Changes to a minibinder against a thioesterase domain-containing protein

The starting design is a 93-residue helical minibinder that lays its third and fourth helices across strands and neighbouring loops of a thioesterase domain-containing protein. All structures here are computed rather than measured, so every effect on binding is a prediction.

Target: MPDPSDAGPGAGDSDRRPAPSSGEADRTAVVERLYGEVPFHRRHDLEVLAVTPERASVKLPFDPGLVGNPDLGSVHGGVVSALVDLAGAAVFVGGREAFTPTIDLRVNYLEAAGREPLYATATVDRRGADIGVASVEVESGDAVCATGTGVYKLTDD

Starting binder: MSDEELLRVLREAKRLLRSVLDRSSDDSNEEIRKVIEKVISVLSEYAKRGGSSLKRMLERMELAYKDHNDPRRAAKVILSLMEDFERRLERRR

Structure prediction before any mutation:
Amino acid sequence: MPDPSDAGPGAGDSDRRPAPSSGEADRTAVVERLYGEVPFHRRHDLEVLAVTPERASVKLPFDPGLVGNPDLGSVHGGVVSALVDLAGAAVFVGGREAFTPTIDLRVNYLEAAGREPLYATATVDRRGADIGVASVEVESGDAVCATGTGVYKLTDD
Amino acid sequence: MSDEELLRVLREAKRLLRSVLDRSSDDSNEEIRKVIEKVISVLSEYAKRGGSSLKRMLERMELAYKDHNDPRRAAKVILSLMEDFERRLERRR
């Protein structure tokens, strides 16, 4: 769950540029920096792959410590849920340059997540004034192992 | 298309990306972009006949490349994606 304590939006900084380039256009770098400060993300070697206004992609490398079912060797469902949560938030964190608290999270666990890196891709469903909604797909190997929806607070109030 | 053929294509694409990354520094961004575009184009032809896994990898590659803000970063992400995919194909053999 993102921590809003570091929320500090720059007032109108992008409006003064001839074109959005480094500051606005490099949302991947923004999320990479902010997510790199999160102890949970650091502990699990989370990789931010790409962030645009509409989508985000992240990778969670496999580690035996992620295993939930010791007999199957599959990744713990809670880890999958955390990945859905943080991937969905990334599309909004990139634009706000600040963490976005999670209001609601729904996860459909479709297949066991094997001993593979997990890839999550988030797509913006709705960007309202106060609330953002994103859909997430999680892939393990050759299969989509989970889908979900995250609802995030987009304001400091 | 066989896994063997796809592995050969992936290995060649990785070789091209590594080569441009190794010799590139200050003035190489355009060369890196051209190599990325070539890799995506070649793999897209195979994805027309391939499974959804290859198509999803391509979507991630395209997303990493979309803004062209840092083609060197994009190339490294794309290389990592192909390495993971290649490893899965090799395990199926």
């Amino acid at each position: 769950m993102p921590d809003p304590s570091d929320a500090g939006p720059g007032a109108g900084d992008s409006d003064r540029r001839p074109a959005p380039s480094s500051g606005e256009a490099d949302r991947t770098a923004v999320v990479e920096r902010l997510y790199g400060e999160v102890p949970f993300h650091r502990r699990h070697d989370l990789e931010v792959l790409a962030v645009t206004p509409e989508r985000a992609s992240v990778k969670l490398p496999f580690d035996p410590g992620l295993v939930g079912n010791p007999d199957l060797g599959s990744v713990h469902g809670g880890v999958v849920s955390a990945l859905v949560d943080l991937a969905g938030a990334a599309v909004f964190v990139g634009g706000r340059e600040a963490f976005t608290p999670t209001i609601d999270l729904r996860v459909n666990y479709l297949e066991a997540a094997g001993r593979e890196p997990l890839y999550a891709t988030a797509t913006v469903d709705r960007r309202g004034a106060d609330i953002g909604v994103a859909s997430v797909e999680v892939e393990s190997g050759d299969a989509v192992c989970a889908t979900g929806t995250g609802v995030y607070k987009l304001t400091d109030d | 298309m066989s896994d063997e053929e796809l592995l050969r294509v992936l290995r060649e694409a990785k070789r091209l990306l590594r080569s441009v990354l190794d010799r590139s520094s200050d003035d190489s961004n355009e060369e890196i972009r051209k190599v990325i575009e070539k890799v995506i184009s070649v793999l897209s032809e195979y994805a027309k006949r391939g499974g959804s896994s290859l198509k999803r990898m391509l979507e991630r590659m395209e997303l990493a490349y979309k803004d062209h803000n840092d083609p060197r970063r994009a190339a490294k992400v794309i290389l990592s994606l192909m390495e993971d995919f290649e490893r899965r194909l090799e395990r199926r053999r």

The binder's Leu63, Val77 and Leu81 cover the target's Ala50, Leu49 and Tyr119. Around them, binder arginines pair with the target's Glu32, Glu116, Glu139 and Asp142, while binder Asp84 pairs with Lys59. Below, changed residues are the binder's and their partners are the target's. Each variant is compared with the baseline, the best design so far.

1. Arg60Trp + Leu63Ser + Arg73Asn + Arg91Tyr. The three arginines form salt bridges with Glu139, Glu32 and Glu116, respectively, and Leu63 rests against Ala50 and Arg55. Predicted binding is much weaker, and the start remains the baseline. The binder cannot be placed reliably. Removing three charge pairs and a hydrophobic contact together probably costs too much.

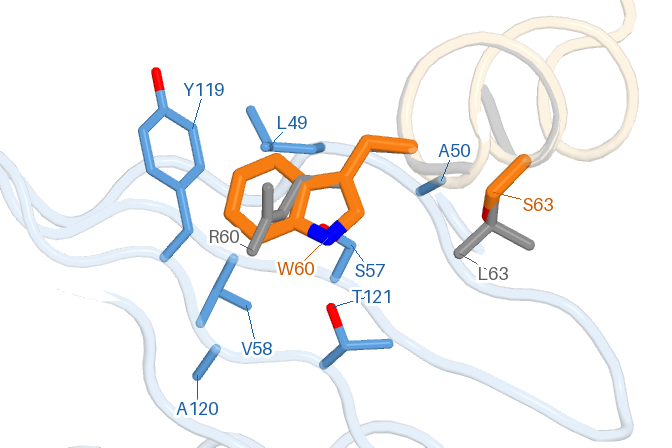
Arg60Trp and Leu63Ser overlaid on the earlier pose near target Leu49, Ala50 and Tyr119, with old side chains gray, new ones orange and target residues blue. Each close-up shows one of several predicted models, with close polar atoms joined by dashes; the text goes by what most predictions agree on, which may be fewer bonds.

2. Ser53Tyr + Val77Met. Ser53 in helix 3 hydrogen-bonds to Asp142, and Val77 in helix 4 lies against Leu49. The pair is expected to hurt badly and is dropped. The placement is again uncertain; either larger side chain might crowd the interface.

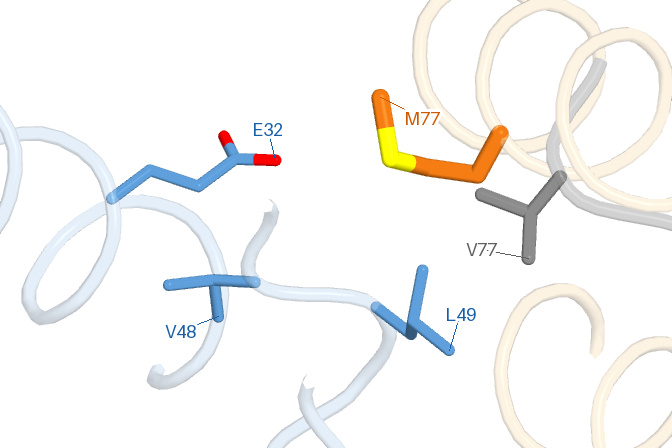
Val77Met beside target Glu32, Val48 and Leu49.

3. Asn69Glu. Asn69, in the loop between helices 3 and 4, touches Ala25. The modelled interaction gets stronger, and this becomes the baseline. Glu69 hydrogen-bonds to the backbone of Glu24 and Ala25, and binder Asp67 gains a salt bridge with Arg55. These gains may outweigh the like charge of Glu24 and the loss of binder Ser53's hydrogen bond.

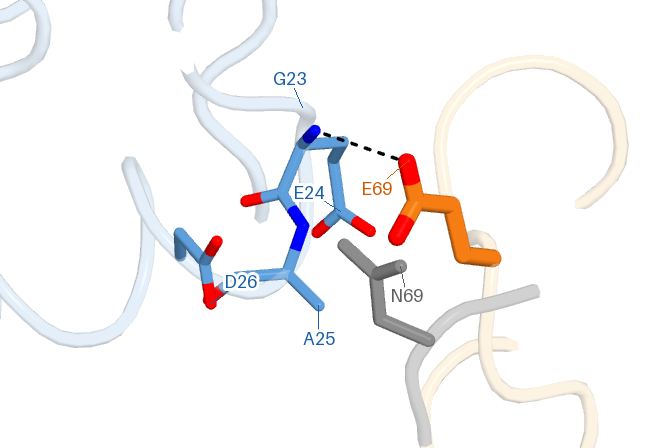
Asn69Glu near target Glu24, Ala25 and Asp26.

4. His68Arg + Glu69Arg + Arg73Trp + Leu81Tyr. His68 hydrogen-bonds to the Leu49 backbone, Glu69 holds Glu24 and Ala25, Arg73 pairs with Glu32, and Leu81 meets Tyr119. This variant comes out far behind in the prediction and is discarded. The binder sits differently, with Trp73 over Ala50, Thr52 and Arg55, and Tyr81 still on Tyr119. Arg68 has no lasting partner, and Arg69 approaches the positive Arg55. The new aromatic contacts apparently cannot replace the polar ones lost.

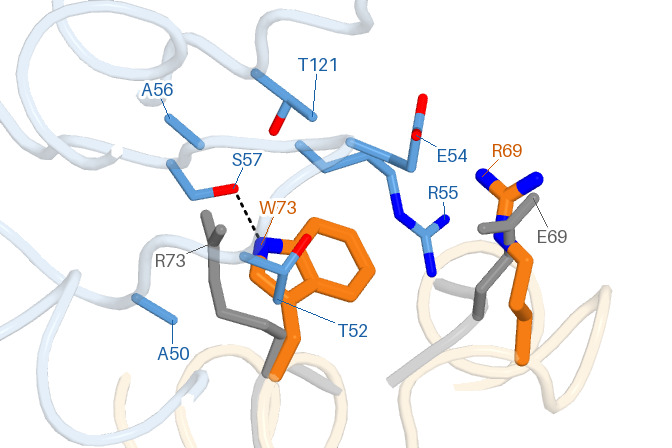
Arg73Trp and Glu69Arg near target Ala50, Thr52 and Arg55, with the old binder overlaid on the new pose.

5. Asp67Glu + Val77Ile + Ser80Glu + Phe85Tyr. Asp67 contacts Thr52 and pairs with Arg55. In helix 4, Val77 meets Leu49, Ser80 hydrogen-bonds to Lys59, and Phe85 grazes Asp142. Predicted binding is weaker, so the baseline stands. The binder shifts and Glu67 loses the Arg55 pairing, while Ile77 and Tyr85 keep the same partners. Glu80 forms a salt bridge with Lys59, but repulsion from nearby Glu47 may offset it.

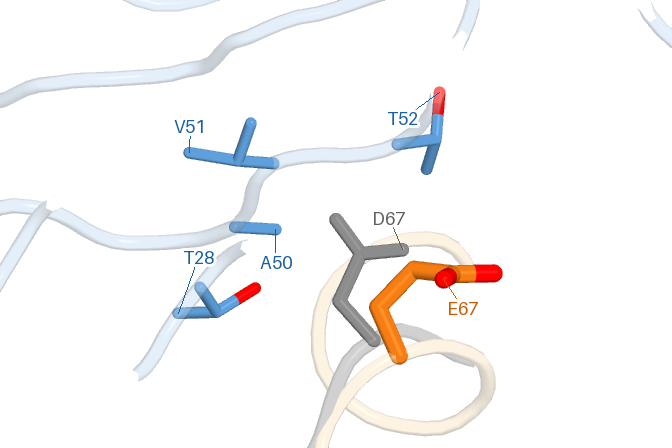
Asp67Glu near target Thr28 and Thr52, with the old binder overlaid on the new pose.

6. His68Ile. The loop histidine touches Ala50 as well as bonding to the Leu49 backbone. The prediction is essentially unchanged, and histidine stays. Ile68 keeps only the Ala50 contact, and binder Glu69 loses its hydrogen bonds to Glu24, which suggests these bonds are dispensable here.

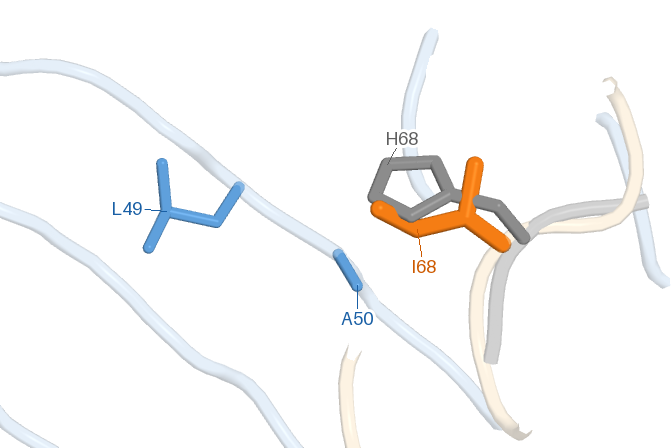
His68Ile beside target Leu49 and Ala50, with the old binder overlaid on the new pose.

7. Arg60Gln + Asp67Tyr + Glu69Arg + Arg73Phe. The original residues pair with Glu139, pair with Arg55, bond to Glu24 and Ala25, and pair with Glu32, in that order. The modelled interaction gets weaker, and none of the changes is kept. In a shifted position, Gln60 hydrogen-bonds to Ser57, Tyr67 reaches Thr28 and Thr52, Arg69 pairs with Asp26, and Phe73 lies against Thr28 and Glu32. Losing the salt bridges of both Arg60 and Arg73 is a plausible cost, despite new charge pairs elsewhere.

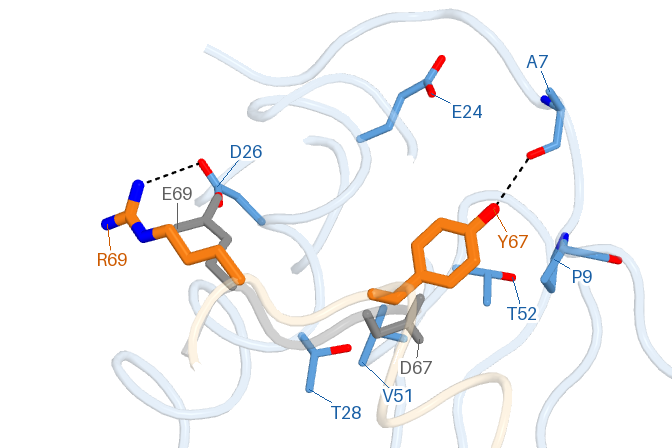
Asp67Tyr and Glu69Arg near target Asp26, Thr28 and Thr52, with the old binder overlaid on the new pose.

8. Arg33Phe + Ser53Ala. Arg33 in helix 2 has no stable target partner, and Ser53 rests on Asp142. Together the changes are expected to hurt, leaving the baseline in place. Phe33 likewise finds no partner and Ala53 still meets Asp142. The binder shifts and its Asp67 parts from Arg55, but the contacts offer no clear cause.

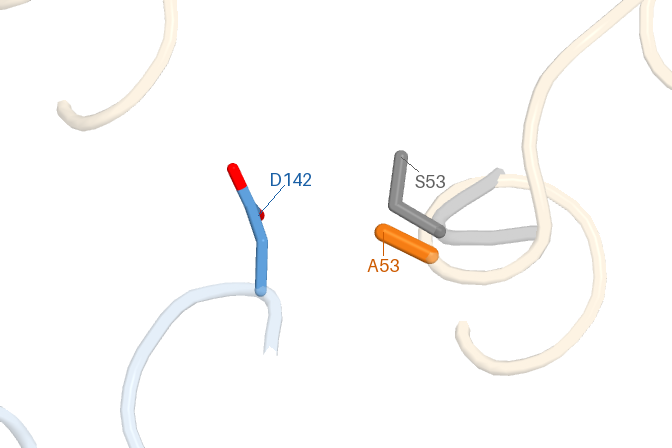
Ser53Ala beside target Asp142, with the old binder overlaid on the new pose.

9. Ser25Gly + Ser53Gly + Asp67Gly + Arg88His. Loop residue Ser25 makes no lasting contact, Ser53 touches Asp142, and Asp67 meets Thr52 and Arg55. Arg88 in helix 4 forms salt bridges with Glu116 and Asp142. The variant comes out ahead in the prediction, and all four changes enter the baseline. His88 hydrogen-bonds to both acids and nestles against Gly141. Gly67 bonds through its backbone to Thr28, Gly53 skims Glu139 and Asp142, and Gly25 has no partner. As the binder shifts, its Arg56 reaches Val144 and its Glu69 meets Asp26. Smaller side chains may allow a better fit, though no single change can be credited.

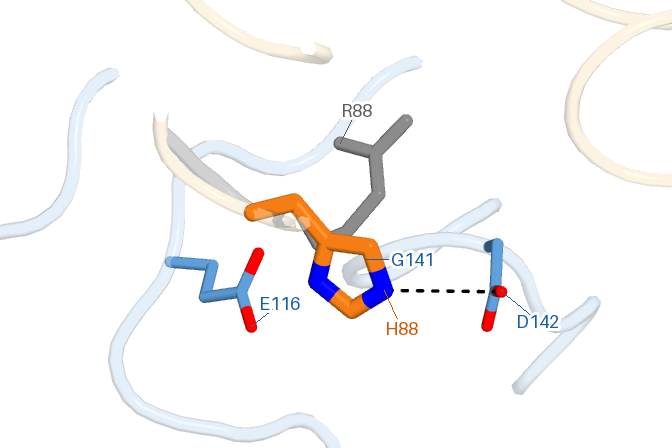
Arg88His among target Glu116, Gly141 and Asp142, with the old binder overlaid on the new pose.

10. Leu63Pro + His88Tyr. Leu63 covers Ala50, Thr52 and Arg55, while His88 links Glu116 and Asp142. Predicted binding is far weaker, and both are rejected. Pro63 touches only Arg55, Tyr88 loses Glu116, and binder Gly67 and His68 lose their hydrogen bonds. Proline may distort helix 3, although tyrosine could share the blame.

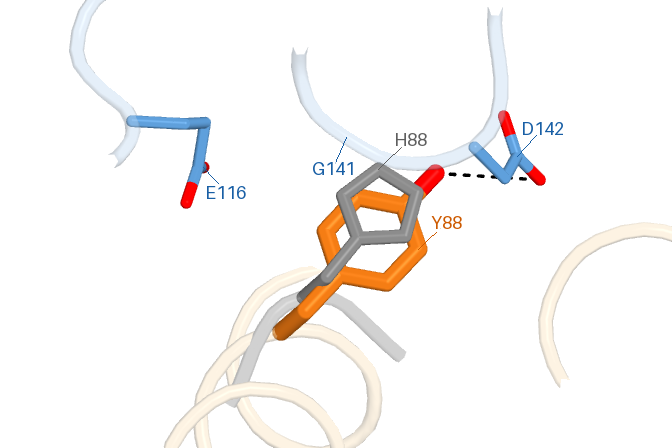
His88Tyr near target Glu116, Gly141 and Asp142.

11. Glu69Gln + Arg72His. Glu69 lies against the like-charged Asp26, and Arg72 in helix 4 has no regular partner. The modelled interaction holds about level, so the baseline is retained. Gln69 hydrogen-bonds to the backbone of Ser21 and Glu24, while His72 stays unengaged. Relieving the repulsion brings no evident gain in this pairing.

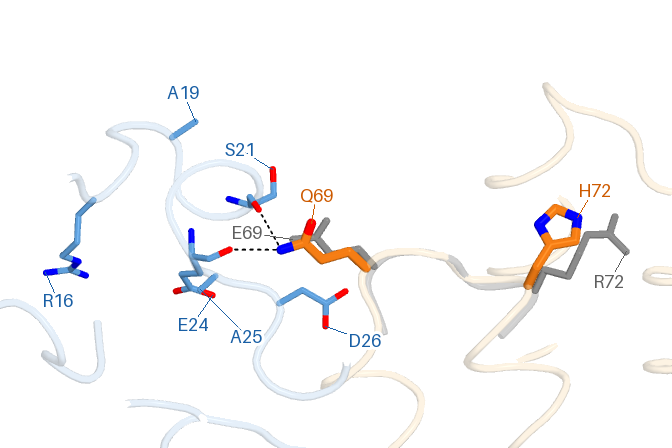
Glu69Gln and Arg72His near target Ser21, Glu24 and Asp26.

12. Lys34Glu. Lys34 in helix 2 makes no sustained contact with the target. The charge reversal is expected to make little difference and is not adopted. Glu34 makes none either, as suits a position away from the interface.

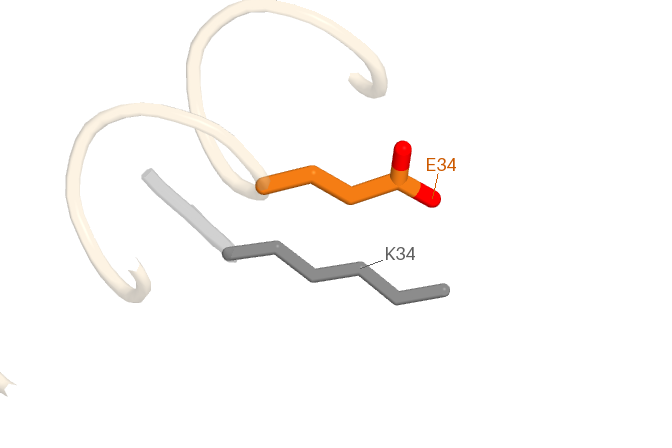
Lys34Glu, with no target residue close enough to be drawn.

13. Ala64Gln. Ala64 in helix 3 just brushes Ala50. The modelled interaction gets much weaker, and alanine stays. Gln64 presses against Leu49, and binder Glu69 loses its contact with Asp26. A long polar side chain probably fits poorly over this hydrophobic patch.

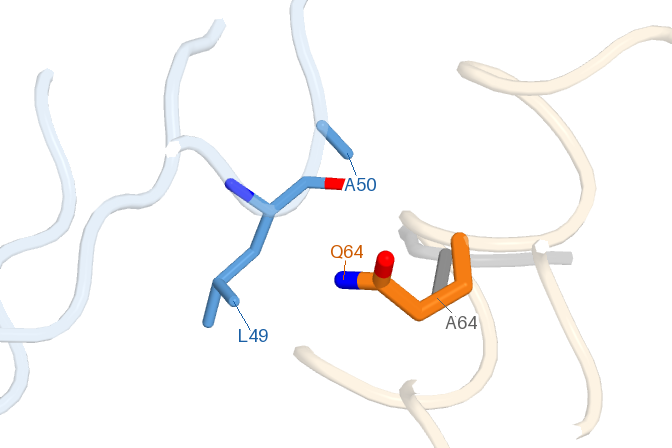
Ala64Gln beside target Leu49 and Ala50.

14. Asp26Tyr + Glu69Gly. The binder's own Asp26 sits in a loop with no steady partner, while Glu69 touches the target's Asp26. Predicted binding is about the same, and the baseline carries on. Tyr26 finds no partner and Gly69 only grazes Ala25, suggesting that the side chain at 69 now contributes little.

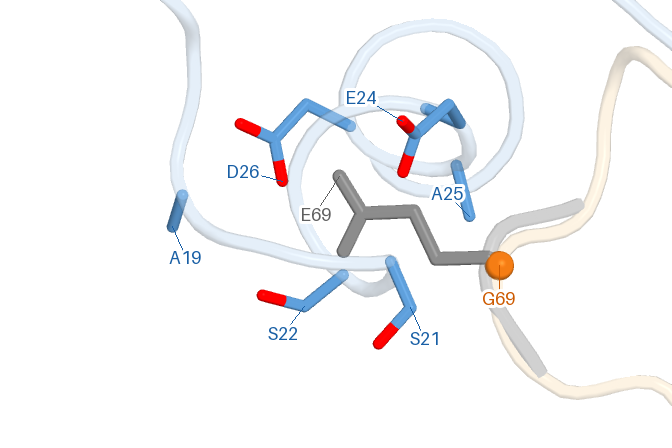
Glu69Gly near target Glu24, Ala25 and Asp26.

15. Glu69Asp + Leu81Met. Glu69 rests on the target's Asp26, and Leu81 in helix 4 contacts Tyr119. The pair is expected to help and becomes the baseline. Met81 spans both Leu49 and Tyr119, binder Asp84 gains contact with Pro117, and Phe85 settles onto Asp142. Asp69 remains near the like charge of Asp26. The flexible methionine may fill the hydrophobic patch better, but neither change is tested alone.

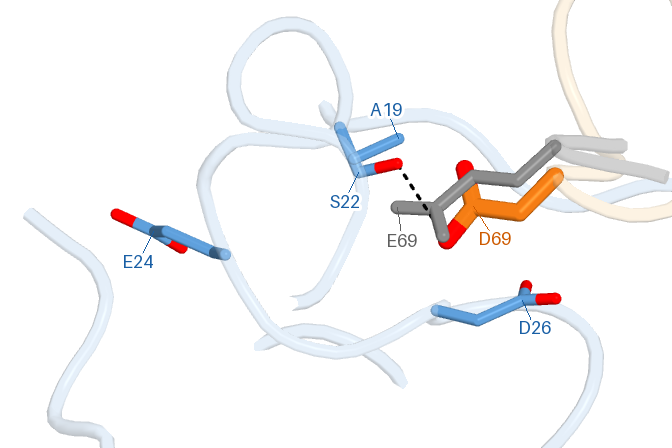
Glu69Asp near target Glu24 and Asp26.

The best design overall is variant 15, which carries Ser25Gly + Ser53Gly + Asp67Gly + Asn69Asp + Leu81Met + Arg88His. Its interface is modelled with confidence, and its predicted binding is far stronger than the start's.

Final binder: MSDEELLRVLREAKRLLRSVLDRSGDDSNEEIRKVIEKVISVLSEYAKRGGSGLKRMLERMELAYKGHDDPRRAAKVILSMMEDFERHLERRR

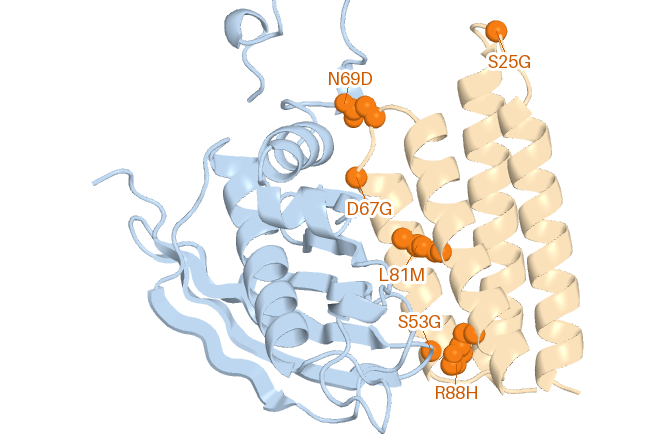
The final complex, with the target pale blue, the binder pale orange and side chains that differ from the start as orange spheres.

For this target, the predictions favor a hydrophobic centre ringed by complementary polar groups. Binder Val77 and Met81 cover the target's Leu49 and Tyr119, Leu63 lies on Thr52 and Arg55, and position 64 does better with alanine than glutamine. Around the centre, binder Arg56 and Arg60 pair with Glu139, Arg73 with Glu32, Arg91 with Glu116, Arg92 with Asp142, and Asp84 with Lys59. His88 hydrogen-bonds to both Glu116 and Asp142, and Ser80 to Lys59. Glycine is accommodated at 53 and 67, and position 69 accepts several residues.

The predictions argue against a long polar residue at 64 and, less directly, against proline or serine at 63, tyrosine at 53 or 88, and replacing Arg60 or Arg73. Those latter changes appear only in combinations, so their individual costs remain uncertain.